Engineer: A tryptophan sits on one of the strands of this site, which also takes in helices and loops. The target is an IDEAL domain-containing protein from Bacillus weihaiensis, possibly just one domain of it.

Target sequence: MHHYFIATESFDHIVDCFCPDSRHEDTLEINEDSLIEVTEDRKFIMDRWYILVVLNTSWQFYMALEDVENYFKEGKMMTSMDLELKLNYVSYKIDEALAKEDEASFIHHSKAQKKLCHLKEKLHVYLDRASENHLM

The starting design is a 63-residue minibinder: MIEEIIEALKNKNEEDAIEQLIKLYRNGILSISEILYIVEELGGFSEDTIDALIDLFFKRVRQ

In silico complex, binder last:
């Protein structure tokens, strides 16, 4: 089963080279709203587990499971469910800011809501395409 | 702490070791990456067991 994420901010990922003489590292910029598909292809390489990832439907590379875990825990990438939960929280904070007449909080959370809505919509379109291309 | 866990599980069979590691994961003490490091250091675990451990992370994500 494949797992689908969207990047919530721009960040750099160091792509491991598995070269024997290795100081060969490539830095990959993962931009905000990038689509990240985590596949079932798993490899144990040089004492670490790696998973094949597809970035923006075109670029494929192996990502260390530790990096996948950390990016998710740090909130740098989110699932559709995470985005929905975050939107509910932000909606609550907007209502709270309106009740308290807290302009700074309202502006802050309204900006966050716009960003999260965009991310949710983009990921949802991709999930619909993935579901349509798959018999399930 | 990781080395202490490895030493404690060194003489346990696969089933008992995995049960303990999963408890530590569910209690927030170990990450899946840390569990996989421990499992590889102990050695002798099946590929099906390794896949099941990796899937634990994705089961949480899917929620």
């Amino acid at each position: 089963m494949h797992h689908y994420f969207i990047a919530t901010e721009s960040f750099d990922h160091i792509v491991d080279c598995f070269c024997p003489d290795s100081r060969h590292e490539d830095t990959l910029e993962i931009n905000e709203d990038s689509l990240i598909e985590v596949t079932e292809d798993r490899k144990f390489i040089m004492d670490r587990w790696y998973i094949l990832v597809v970035l923006n439907t075109s670029w494929q590379f192996y990502m260390a499971l530790e990096d996948v875990e950390n990016y998710f825990k740090e909130g740098k990438m989110m699932t559709s469910m995470d985005l929905e939960l975050k939107l509910n929280y932000v909606s609550y904070k907007i209502d709270e800011a309106l009740a308290k007449e807290d302009e700074a909080s309202f502006i802050h959370h309204s900006k966050a809501q716009k960003k999260l809505c965009h991310l949710k919509e983009k990921l949802h379109v991709y999930l619909d395409r993935a579901s349509e291309n798959h018999l399930m | 702490m990781i080395e202490e866990i490895i030493e404690a599980l060194k003489n346990k069979n696969e089933e008992d070791a995995i049960e303990q590691l999963i408890k530590l994961y569910r209690n927030g003490i170990l990450s899946i990456s840390e569990i996989l490091y421990i499992v590889e250091e102990l050695g002798g675990f099946s590929e099906d067991t390794i896949d099941a451990l990796i899937d634990l992370f994705f089961k949480r994500v899917r929620q």

How does it sit?

Analyst: Its third helix lies against the target's Phe44, Trp49, Leu65, Glu66 and Glu69. Its fourth reaches the target's His3, Val38, Arg42, Trp49, Glu69 and Phe72. Every structure and effect here is computed, not measured, and rests on a prediction of the interface.

Engineer: Each trial changes the binder and is compared with the running best. What about Phe58 to Leu, Val61 to Ala and Gln63 to Lys?

Analyst: Together they are predicted to be strongly deleterious. Phe58 originally rests on the target's His3 and Val38, and Val61 on its Phe72, while Gln63 only grazes its Met81. The variant has no reliable placement. Lost hydrophobic bulk may be responsible, but no single change can be blamed.

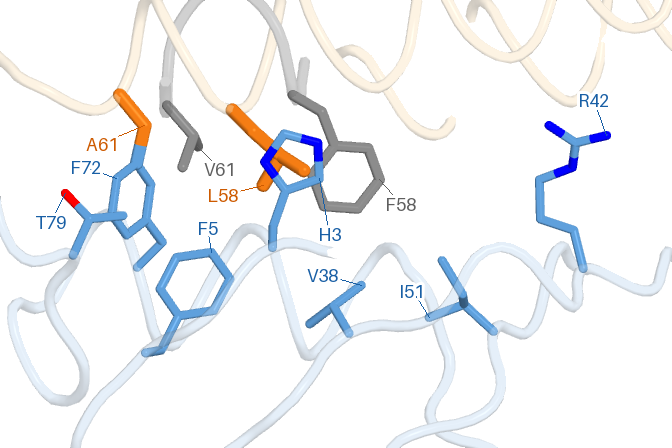
Phe58 to Leu and Val61 to Ala near the target's His3, Val38 and Phe72, with old side chains gray, new ones orange and target residues blue. Each close-up shows one of several predicted models, with close polar atoms joined by dashes; the discussion ignores those that don't recur across predictions.

Engineer: And Asp51 to Gln, in the fourth helix?

Analyst: That is predicted to be strongly beneficial, and becomes the running best. A salt bridge to the target's Arg42 gives way to a hydrogen bond, with added packing on its Glu40, and the binder's Asp55 now touches the target's His3. A neutral amide may sit more comfortably near an acidic residue.

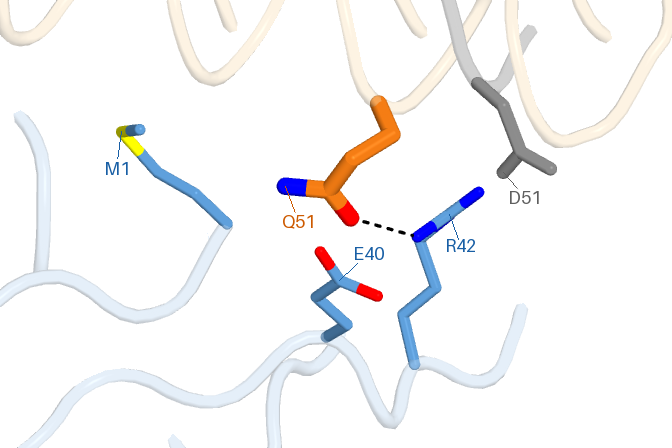
Asp51 to Gln beside the target's Glu40 and Arg42.

Engineer: What does Phe57 to Trp do in that helix?

Analyst: It is predicted to be deleterious. Phenylalanine lies against the target's Glu69 and Phe72, whereas tryptophan keeps only Glu69, and the binder's Phe58 loses Phe72 too. The larger ring seems to fit poorly in these surroundings.

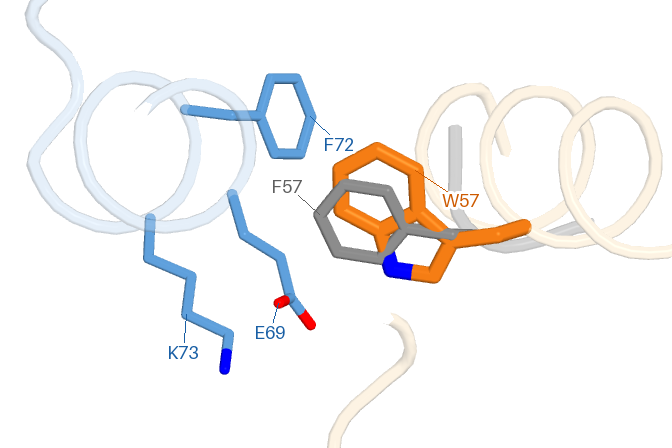
Phe57 to Trp near the target's Glu69 and Phe72.

Engineer: How about Arg26 to Gln, Ser33 to Ala and Phe58 to Trp?

Analyst: The prediction is strongly deleterious. Position 26 makes no lasting contact either way. Alanine lacks serine's hydroxyl and loses hydrogen bonds to the target's Glu66 backbone and Glu69, though its own backbone still bonds to Glu69. Trp58 keeps the target's His3, Phe5 and Val38 but loses Val68 and Phe72. Either loss could matter.

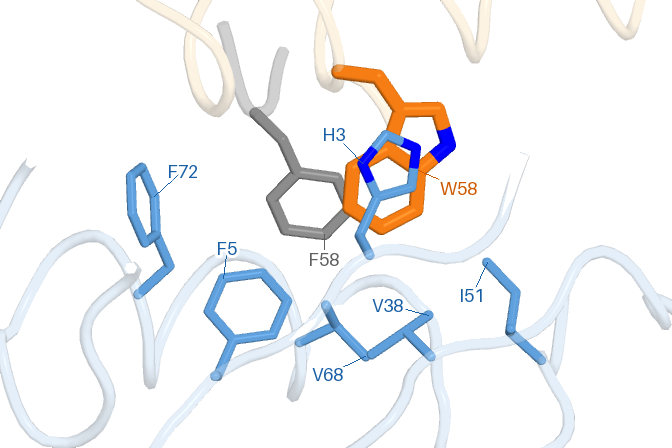
Phe58 to Trp among the target's His3, Phe5, Val38, Val68 and Phe72.

Engineer: What follows from Glu40 to Leu, Gln51 to Glu and Phe57 to Lys?

Analyst: This set is predicted to be strongly deleterious, with no dependable binding arrangement. Beforehand, the binder's Glu40 lies on the target's Phe44 and Trp49, Gln51 bonds to its Arg42, and Phe57 covers its Glu69 and Phe72. Replacing that ring with a charged chain could be costly, but the effects are entangled.

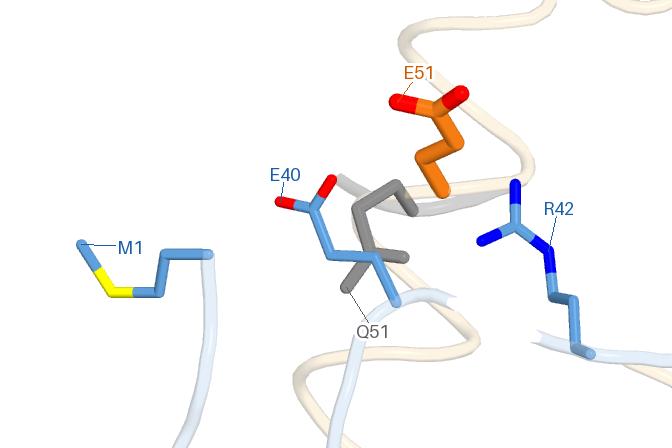
Gln51 to Glu near the target's Glu40 and Arg42, with the variant overlaid on the earlier design's pose.

Engineer: And Ser31 to Tyr, in the loop before the third helix?

Analyst: It is predicted to be strongly deleterious. Serine only brushes the target's Glu69 and Lys73, yet with tyrosine the binder finds no convincing position. A bulky ring may crowd the interface or disturb the loop.

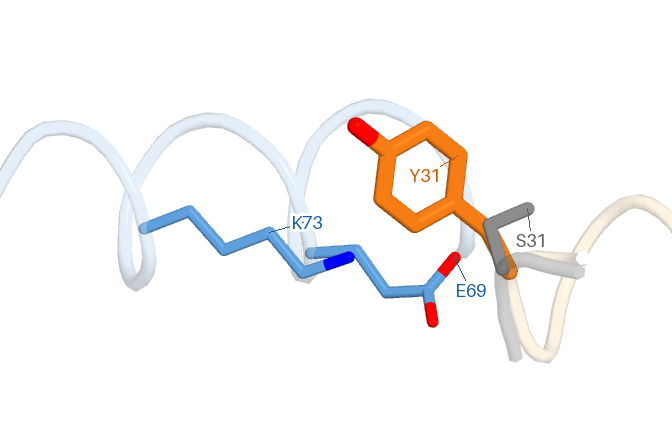
Ser31 to Tyr near the target's Glu69 and Lys73.

Engineer: What about Ser31 to Leu, Tyr37 to Lys and Arg60 to Ile?

Analyst: The combination is predicted to be strongly deleterious. Leu31 does press against the target's Glu69 and Lys73, but Lys37 gives up tyrosine's contacts with the target's Phe44 and Asp47. Position 60 stays uninvolved. The binder shifts, and its Leu36 loses a backbone hydrogen bond to the target's Trp49. More contact locally need not improve the whole fit.

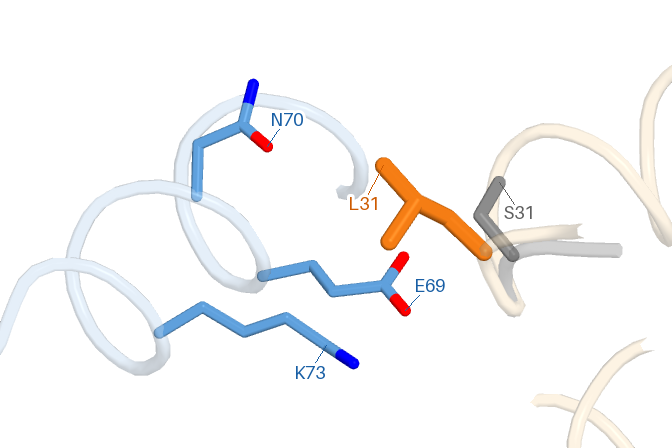
Ser31 to Leu beside the target's Glu69, Asn70 and Lys73.

Engineer: How do Glu47 to Asp, Ile54 to Leu and Phe57 to Trp fare?

Analyst: They are predicted to be beneficial, and all enter the running best. The binder's Asp47 retains the salt bridge and backbone hydrogen bond to the target's Arg42. Ile54 hardly reaches the target, whereas Leu54 packs against its Leu65. Trp57 now spans the target's Phe5 and Val68 as well as Glu69 and Phe72. Since tryptophan alone is unfavorable, its fit apparently depends on the accompanying changes, perhaps leucine's different branching.

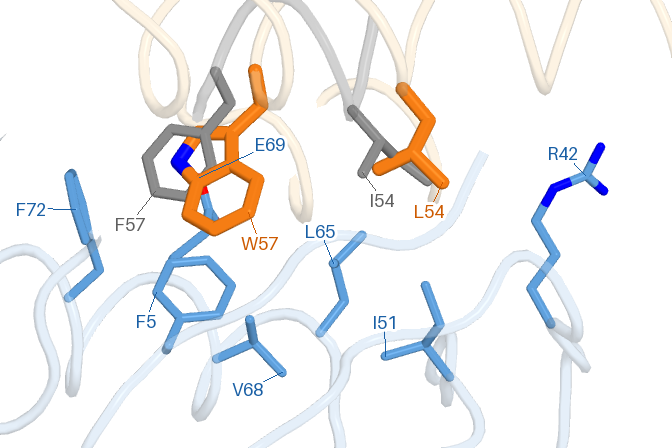
Phe57 to Trp and Ile54 to Leu among the target's Phe5, Leu65, Val68, Glu69 and Phe72.

Engineer: And Ile50 to Leu, in the fourth helix?

Analyst: That is predicted to be strongly deleterious. Isoleucine touches the target's Arg42 and Trp49, but leucine keeps only Trp49. Despite new contacts from the binder's Gln51 and Asp55, its Ile32, Ser33 and Val61 each lose packing. The side chains are the same size, so shape probably matters.

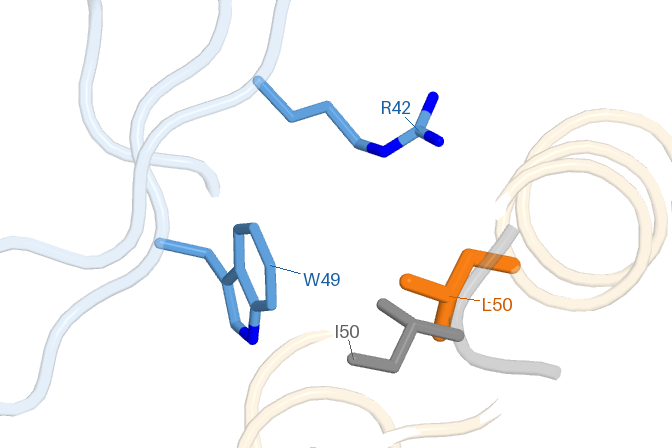
Ile50 to Leu beside the target's Arg42 and Trp49.

Engineer: What happens with Gln51 to Asp?

Analyst: The predicted effect is neutral, so Gln51 stays. Its hydrogen bond to the target's Arg42 becomes a salt bridge again. In this running best, glutamine already lacks the packing on the target's Glu40, which may be why its earlier advantage does not recur.

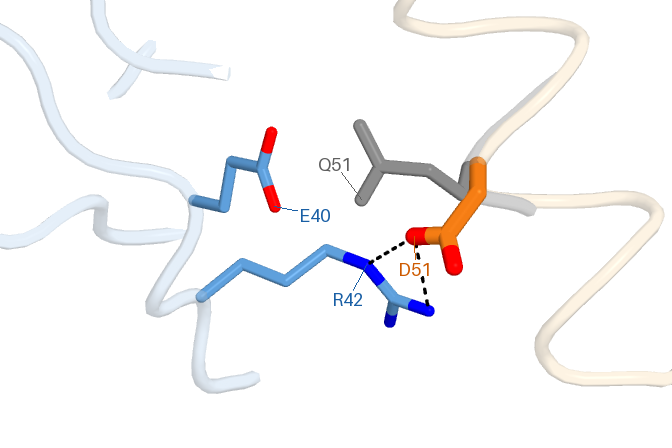
Gln51 to Asp near the target's Glu40 and Arg42.

Engineer: What about Arg62 to Glu, near the binder's end?

Analyst: It is predicted to be beneficial and joins the running best. Arginine only skims the target's Met1, His3 and Met81. Glutamate lies against His3 and hydrogen-bonds to it, plausibly because a shorter side chain that accepts hydrogen bonds suits the histidine ring.

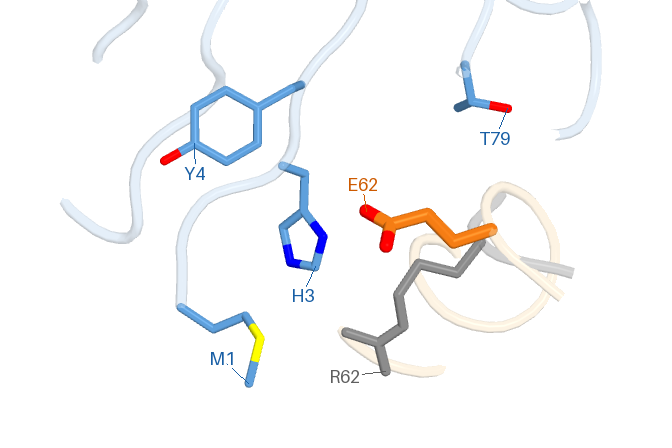
Arg62 to Glu near the target's Met1 and His3.

Engineer: And Trp57 to Phe?

Analyst: This is predicted to be strongly deleterious. The smaller ring keeps the target's Glu69 and Phe72 but loses its Phe5 and Val68, and new packing by the binder's Leu54 and Phe58 does not compensate. This isolates tryptophan's value in the present background, probably from covering more hydrophobic surface.

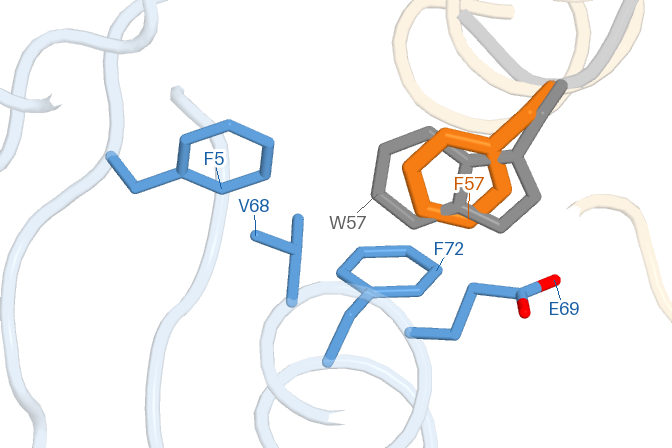
Trp57 to Phe among the target's Phe5, Val68, Glu69 and Phe72.

Engineer: How does Glu62 to Asn compare?

Analyst: It is predicted to be neutral, and Glu62 remains. Asparagine loses the packing against the target's His3 but preserves the hydrogen bond, suggesting that a polar partner suffices without a negative charge.

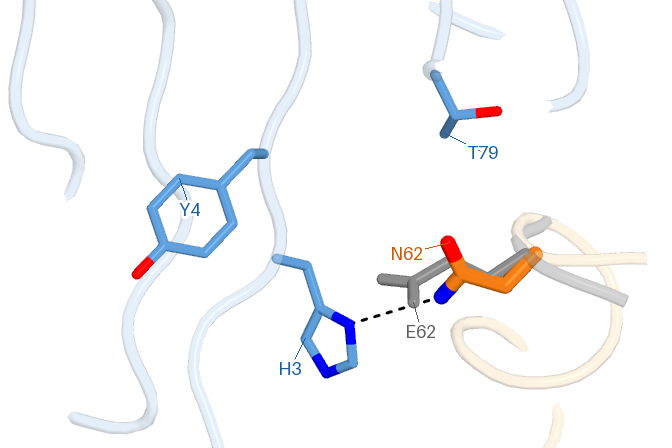
Glu62 to Asn near the target's His3, Tyr4 and Thr79.

Engineer: What does Phe58 to His do?

Analyst: The prediction is strongly deleterious. Phenylalanine rests on the target's His3 and Val38, while the histidine variant cannot be placed with confidence. A smaller, more polar ring is probably a poor match for this largely nonpolar patch.

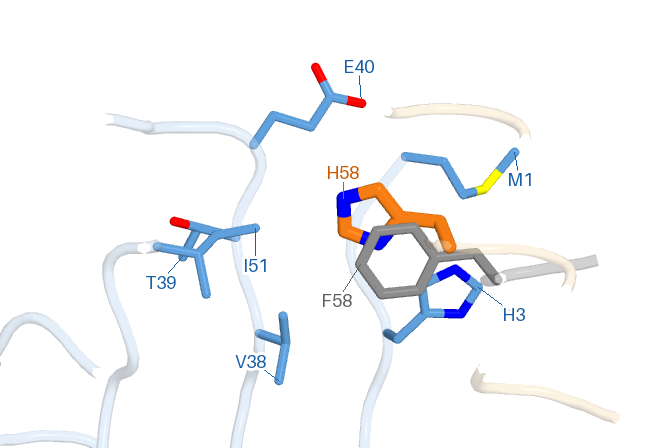
Phe58 to His near the target's His3, Val38 and Ile51.

Engineer: And Ser31 to Thr?

Analyst: That is predicted to be neutral, leaving serine in place. Both residues just graze the target's Glu69. The loop appears to accommodate an extra methyl group, though not tyrosine's ring.

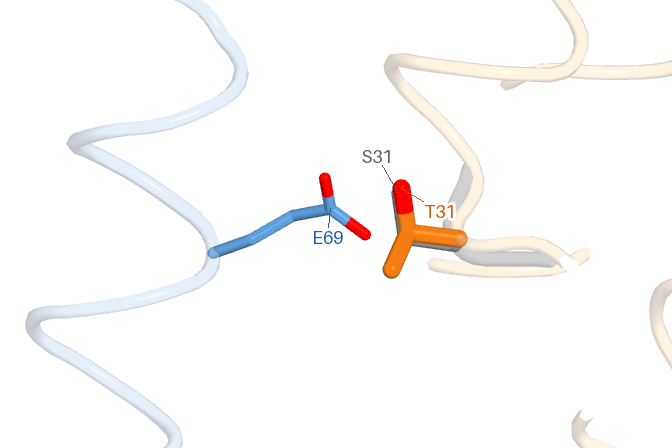
Ser31 to Thr beside the target's Glu69.

Engineer: What about Tyr37 to Phe, in the third helix?

Analyst: It is predicted to be neutral, so tyrosine is kept. Either ring lies against the target's Phe44 and Asp47, which suggests the hydroxyl adds little.

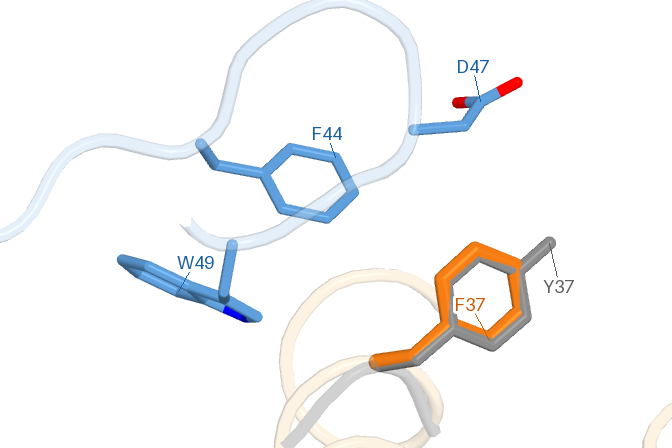
Tyr37 to Phe near the target's Phe44, Asp47 and Trp49.

Engineer: How about Asp47 to Glu, Ile50 to Leu and Phe58 to Val?

Analyst: Together they are predicted to be strongly deleterious, and no credible complex emerges. The original residues engage the target's Arg42, Trp49, His3 and Val38. Leu50 is already unfavorable alone, and valine removes the ring at 58, so this says little about the binder's position 47.

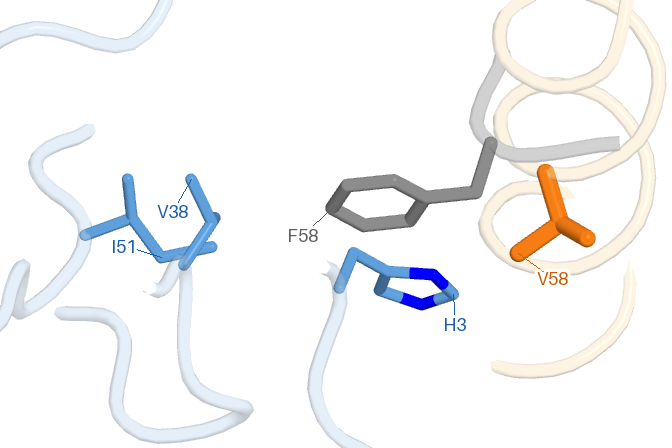
Phe58 to Val near the target's His3, Val38 and Ile51, with the variant overlaid on the earlier design's pose.

Engineer: And Leu54 to Tyr?

Analyst: It is predicted to be strongly deleterious. Leucine fits against the target's Leu65, but tyrosine leaves the binder without a reliable position. The space may be too tight or too nonpolar for a hydroxyl-bearing ring.

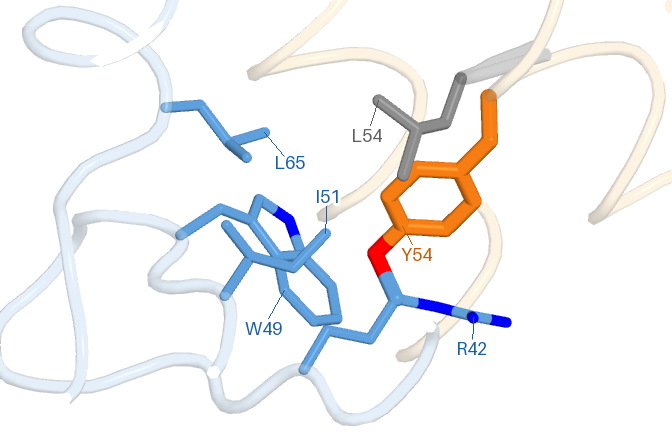
Leu54 to Tyr among the target's Arg42, Trp49, Ile51 and Leu65.

Engineer: Which design is best overall?

Analyst: The one carrying Glu47 to Asp, Asp51 to Gln, Ile54 to Leu, Phe57 to Trp and Arg62 to Glu. It is predicted to be far better than the start, with a confidently modelled interface.

Final sequence: MIEEIIEALKNKNEEDAIEQLIKLYRNGILSISEILYIVEELGGFSDDTIQALLDLWFKRVEQ

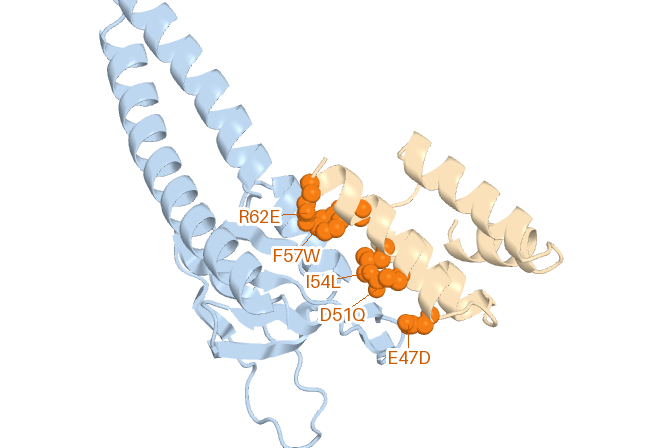
The whole final complex, with the target pale blue, the binder pale orange and side chains that differ from the start as orange spheres.

Engineer: So what does this target want from a binder?

Analyst: The predictions favor a closely fitted hydrophobic face on the fourth helix: Ile50 on the target's Arg42 and Trp49, Leu54 on its Leu65, Phe58 on its His3 and Val38, and Val61 on its Phe5 and Phe72. Trp57 is favored across the target's Phe5, Val68, Glu69 and Phe72, but only with Leu54 and Asp47 present in the binder.

Around that face, the modelled binder meets the target's Arg42 with an acid at 47 and Gln or Asp at 51, and its His3 with Glu or Asn at 62. On the third helix, Ile32 and Ser33 hydrogen-bond to the target's Glu69, Leu36 and Glu40 lie on its Trp49, and either Tyr or Phe at 37 covers its Phe44. Most of those third-helix contacts are not tested singly.

The predictions favor keeping the binder's position 31 small, and avoiding Tyr at 31 or 54, Leu at 50 and His at 58. Even a conservative change can upset this fit, and its effect can depend on the neighbors.